# Designing a minibinder for ribosomal protein uL23

The target is uL23, a protein of the bacterial large ribosomal subunit. The site pairs a strand near its C-terminus with a neighbouring hydrophobic patch bordered by polar residues.

Target sequence: MIPHRLIKRPLVTEKSTIQKEANNQLTFEVDCRANKVEIRRAVEKIFNVHVLGVRTIQMKGKTKRFGRTTGRRRHWKKAIVTLAKGEHVEFFEGV

Starting binder, 64 residues: GYELTITLSGLARIRFIAYKDDGRFYSNIVVELFRPLESEEEARRIRRRIRNPLEFLYYLLENQ

The predicted pose of the binder on its target:
């Protein structure tokens, strides 16, 4: 399994959301077929950190379109990964 | 482009900057030590944290 294909992109709501540092969490868009074990392994391999837990949320595709969409044309999975204390990882986009 | 910061508590902050410009990938990696290194093992610990995250950043840029 190639970790990069499983984890599609970091989800960075805003560049200035520094308040989340207390939770030591990373949020990603992941392959809709990925399970928590696969996501944990991918994150641990990429960042060499200890993952305490993974939460996944199935996201509806119908909120991405207006008009006459046929239900969920494309769904995606959000993963929230909690890292152990002592390790801190932050993503920013737009540089 | 992407900026990634990995902090090793009490030791260092590793900042990755990676971007795509004119079809080419560029990166810069800056290691900021919080204190002088006390052993070669600490240096190896920092270096081991660079390769995989950098490869991930290039993957993200390639698949934008």
């Amino acid at each position: 399994m190639i970790p990069h294909r499983l984890i599609k992109r970091p989800l960075v709501t805003e560049k200035s959301t520094i308040q989340k540092e207390a939770n030591n969490q990373l949020t990603f868009e992941v392959d809709c077929r990925a399970n928590k074990v696969e996501i944990r392994r991918a994150v641990e391999k990429i960042f060499n950190v200890h993952v305490l837990g993974v939460r996944t949320i199935q996201m509806k595709g119908k909120t991405k379109r207006f008009g006459r969409t046929t239900g969920r044309r494309r769904h995606w999975k959000k993963a929230i990964v909690t890292l152990a204390k002592g390790e801190h990882v932050e993503f920013f986009e737009g540089v | 482009g992407y900026e990634l910061t990995i902090t090793l508590s009490g030791l260092a902050r590793i900042r990755f900057i990676a971007y795509k410009d004119d079809g080419r990938f560029y990166s810069n990696i800056v290691v900021e030590l919080f204190r002088p290194l006390e052993s070669e093992e600490e240096a190896r610990r920092i270096r081991r944290r660079i390769r995989n995250p950098l490869e991930f950043l290039y993957y993200l840029l390639e698949n934008q």

All structures and binding outcomes here are computational estimates, and none has been measured.

Each mutant is compared with the template, the best design so far, which changes only when a mutant outranks it. Swaps always refer to the binder.

## The pairing strand and the helix beside it

What does E3D/L4Y do in the binder's first strand?

Result: It ranks far worse. In the template, E3 forms a backbone hydrogen bond with target F92, and L4 rests against target F47 and F91. The mutant cannot be placed reliably. Tyrosine may crowd those rings, and aspartate generally suits strands poorly, but neither swap is tested alone.

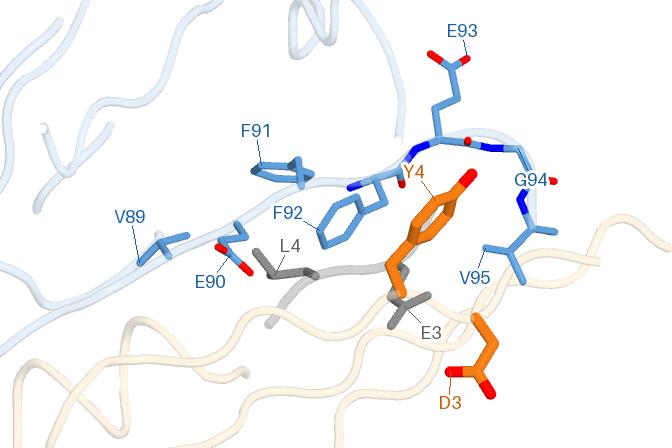
E3D/L4Y overlaid on the template's pose near target F91 and F92, with old side chains gray, new ones orange and target residues blue. These views use one predicted model apiece and draw its polar contacts as dashes; the text follows the consensus of the predictions, so the two can differ.

How does P53A, in the binder's helix, fare?

Result: It is predicted to be very damaging. P53 lies against target I46 and F47, and with alanine no convincing complex emerges. Proline's ring may supply both a close fit and the local backbone shape.

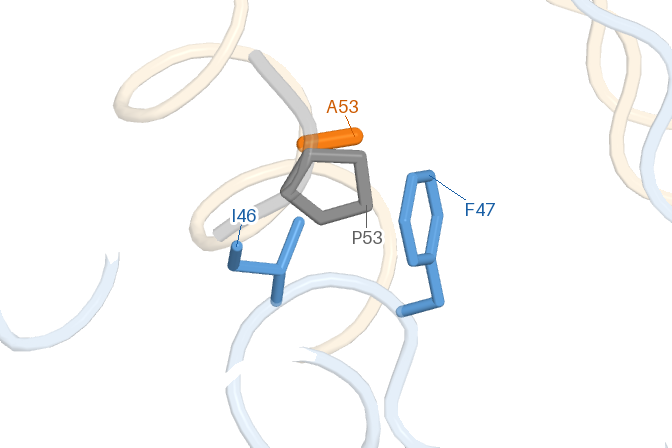
P53A beside target I46 and F47.

What follows from Y2R/L57E, which puts charges on strand and helix?

Result: The pair is expected to hurt badly. Y2 touches target P10 and E93, and L57 meets target F91; the mutant's placement is uncertain. Charges may suit these largely nonpolar contacts poorly, though either swap could be responsible.

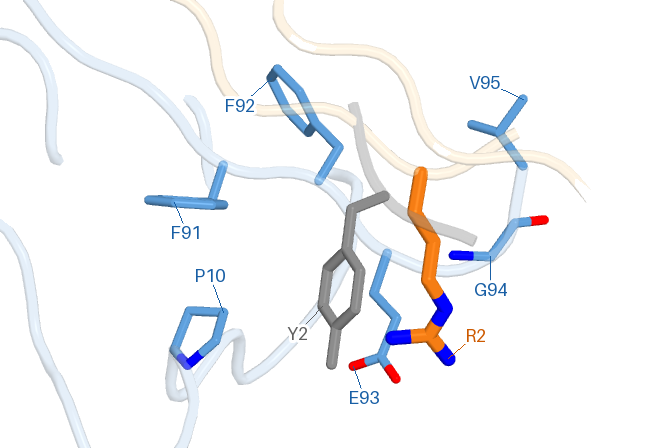
Y2R superimposed on the template's pose near target P10 and E93.

How does L4P/L60E compare with the template?

Result: It ranks far worse, with no dependable binding geometry. Proline removes the leucine facing target F47 and F91 and tends to disrupt strands. Glutamate puts a charge where helix residue L60 leans on target R9 and P10. Both could contribute.

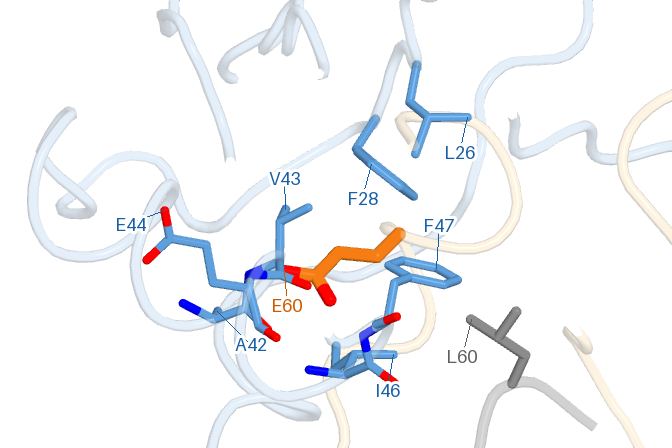
L60E laid onto the template's pose, with target F28, I46 and F47 drawn.

What happens with L8T in the strand and Y59S in the helix?

Result: L8T/Y59S is predicted to be very damaging. L8 only grazes target G86 and E87, while Y59 lies against target H4 and hydrogen-bonds to its backbone. The mutant has no trustworthy pose, so lost contact cannot be distinguished from a disturbed binder fold.

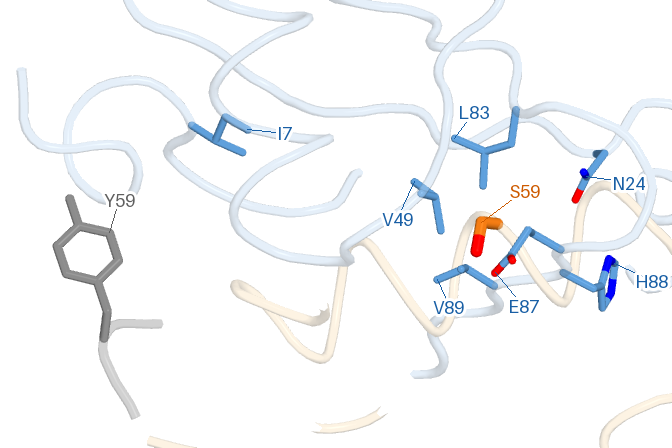
Y59S overlaid on the template's pose, with target I7, V49 and E87 drawn.

What is the effect of Y2Q/L4F in the strand?

Result: It is expected to hurt greatly, leaving the complex ill defined. Glutamine removes the ring beside target P10 and E93. Phenylalanine keeps position 4 hydrophobic but may be too bulky against target F47 and F91.

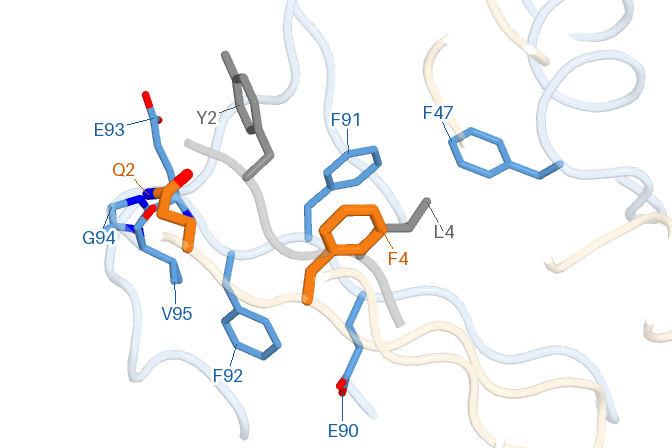
Y2Q/L4F on the template's pose near target F47, F91 and E93.

Where does L4K/I6V rank?

Result: It ranks far worse, and no reliable pose emerges. Lysine brings a charge to the position facing the target's phenylalanines, while valine shortens the side chain touching target V89. Burying a charge is the likelier cost, although the pair cannot establish that.

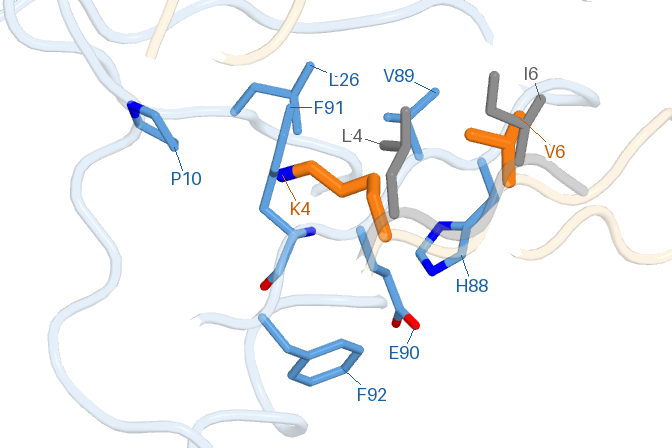
L4K/I6V superimposed on the template's pose near target V89 and F91.

## The helix along the polar rim

What does R49D/Y59Q do along the helix?

Result: It ranks better and becomes the template. R49 formed a salt bridge with target E87 and a hydrogen bond to the backbone of target N48; D49 gives up the bridge but still hydrogen-bonds to N48. Q59 stays against target H4 without tyrosine's hydrogen bond. Elsewhere, binder I6 gains target F47, while Y2, F56 and L57 lose target P10, F28 and F91, respectively. These mixed changes do not clearly explain the gain.

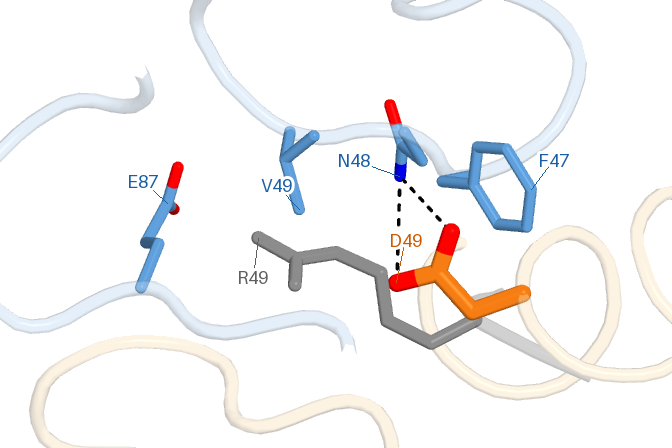
R49D near target N48 and E87.

How does D49E/L60Q fare on this template?

Result: It is expected to hurt. E49 still touches target N48 but loses the hydrogen bond. Q60 bonds to the backbone of target K8 and stays against R9, yet leaves P10. Binder S9 also loses its backbone bond to target G86. The new polar contact apparently cannot repay these losses.

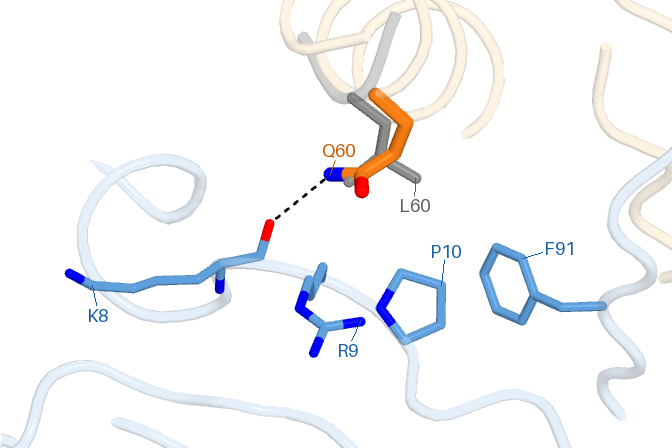
L60Q among target K8, R9, P10 and F91.

What happens when Q59Y restores the starting tyrosine?

Result: It ranks far worse. Q59 touches target H4, whereas the mutant cannot be positioned with confidence. Since this is the starting design with only R49D, glutamine appears important to the earlier gain. Tyrosine did fit alongside R49, so its cost may depend on context.

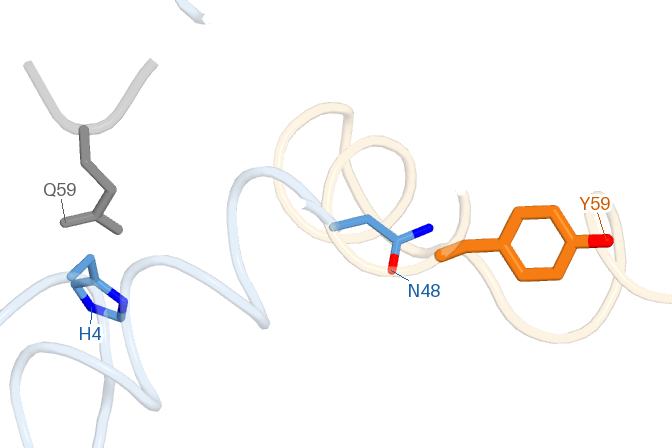
Q59Y overlaid on the template's pose, with target H4 and N48.

## The hydrophobic patch and its edges

What does Y2W/F56L do by enlarging a strand residue and shrinking a helix residue?

Result: It is predicted to be advantageous, and both swaps are carried forward. Y2 touched only target E93; W2 also reaches P10, F91 and F92. L56 keeps target F47 and F91 but gives up I7 and I46. Binder L57 regains target F91, Q59 hydrogen-bonds to the backbone of target I7, and Q64 to target E93, although S9 loses its backbone bond to target G86. Tryptophan's broad ring may cover the surface better, and leucine may let the helix settle, but neither earns the credit alone.

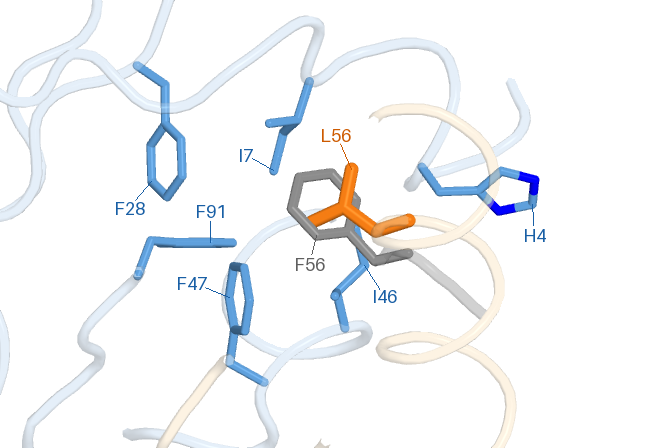
F56L among target I7, I46, F47 and F91.

How does Q59Y behave with W2 and L56 present?

Result: It again ranks far worse, without a credible pose. Q59 now hydrogen-bonds to the backbone of target H4 and I7, an arrangement that tyrosine probably cannot reproduce.

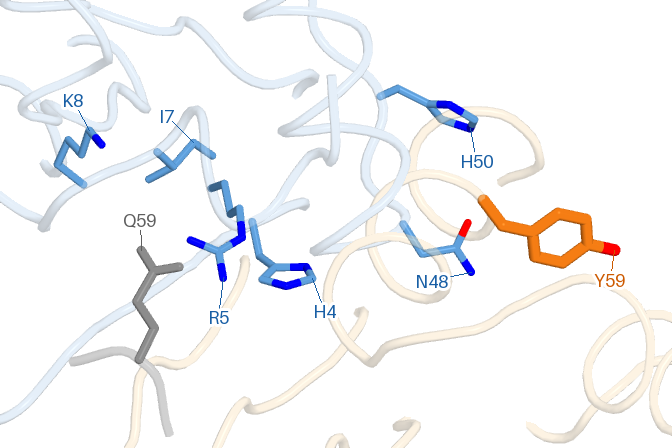
Q59Y laid onto the template's pose, with target H4, R5 and I7.

What is the effect of L57V in the helix?

Result: It is expected to hurt substantially. L57 reaches target F91, while V57 makes no consistent target contact. That contact also vanished in the better-ranked R49D/Y59Q, so it is an incomplete explanation. Valine's branching near the backbone may destabilize the helix.

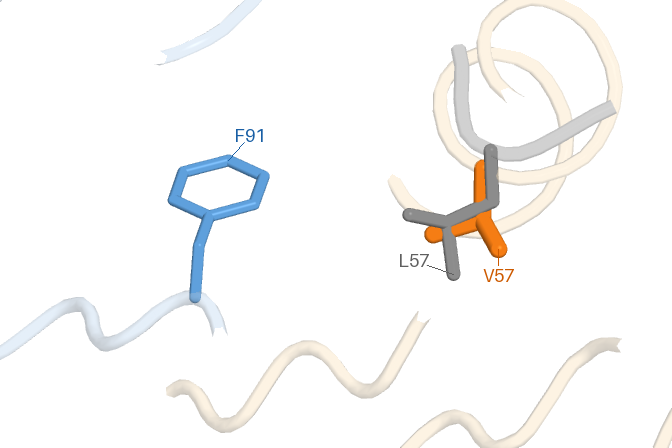
L57V with target F91.

What does the larger side chain of P53L do?

Result: It is predicted to be very damaging. P53 sits against target I46, and the leucine mutant has no well-defined placement. With alanine also ranking far worse, proline's shape seems to matter more than hydrophobicity alone.

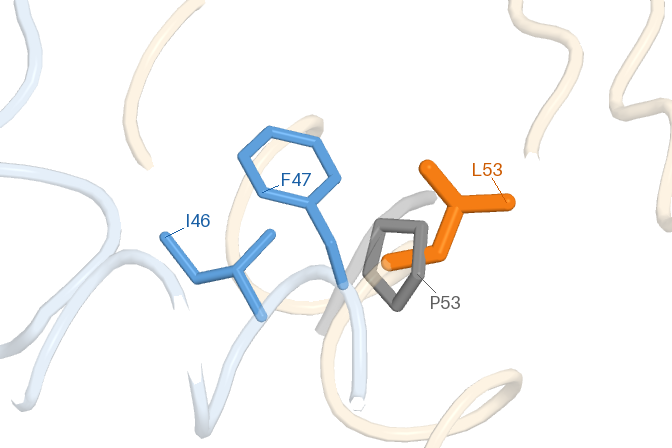
P53L superimposed on the template's pose beside target I46 and F47.

## The helix near target I46 and N48

How does D49T/N52D compare with the template?

Result: It ranks far worse and yields no reliable complex. In the template, D49 only brushes target I46 and N48, while N52 rests on I46. A charge beside that hydrophobic side chain could be costly, but this mutant alone cannot assign blame.

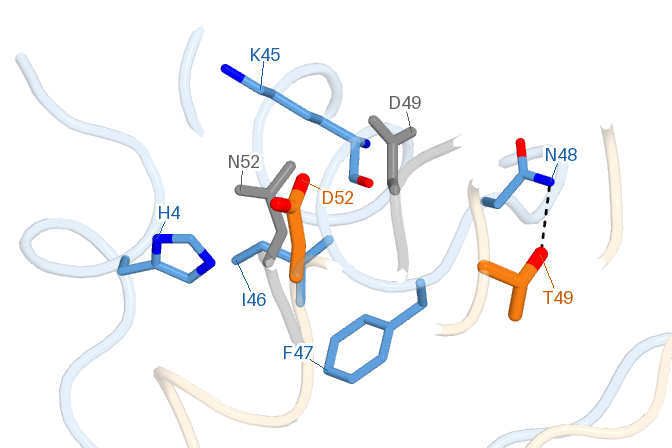
D49T/N52D near target K45, I46 and N48.

What does D49T do by itself?

Result: It is expected to help and is kept. Like aspartate, threonine makes only glancing contact, now with target F47 and N48. Binder L56 gains target I7, while L56 and L57 both lose target F91. The contacts offer no clear explanation, though removing a negative charge near target E87 may help. The comparison points to N52D as the damaging swap in the preceding pair.

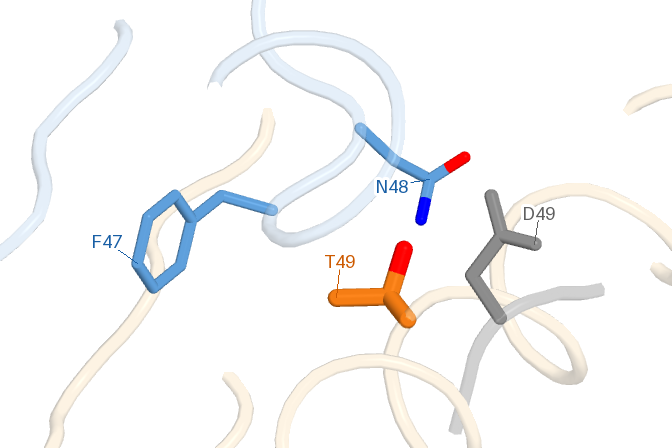
D49T near target F47 and N48, with the old binder laid onto the new pose.

## The whole interface

The best design carries Y2W/R49T/F56L/Y59Q and ranks far better than the start.

Final sequence: GWELTITLSGLARIRFIAYKDDGRFYSNIVVELFRPLESEEEARRIRRTIRNPLELLYQLLENQ

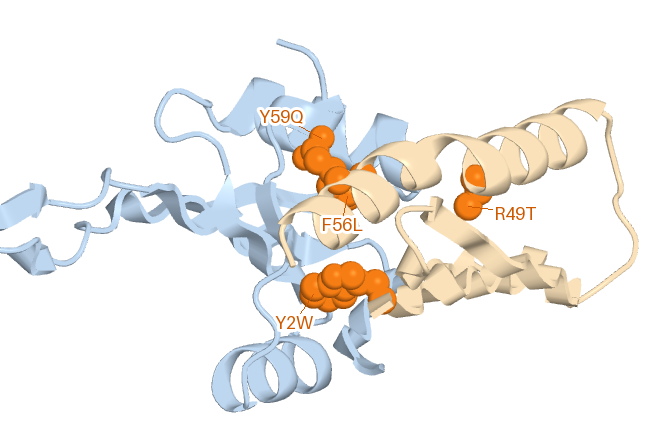
The final complex, with the target pale blue, the binder pale orange and side chains that differ from the start as orange spheres.

The predictions favor a binder strand whose G1, E3, T5 and T7 pair through their backbones with target G94, F92, E90 and H88. Between them, W2 spreads over target P10 and F91 to E93, L4 meets target F47 and F91, and I6 adds contact with F47. Every mutant replacing L4 ranks far worse, though each carries a second swap.

On the helix, they favor proline at 53 and neutral asparagine at 52 against target I46, leucines at 56, 57 and 60, glutamine at 59 bonding to the target backbone at H4, and threonine over aspartate at 49. They argue against new charges on the hydrophobic contacts, against residues that strain the strand or helix, and against returning tyrosine to position 59 in these templates.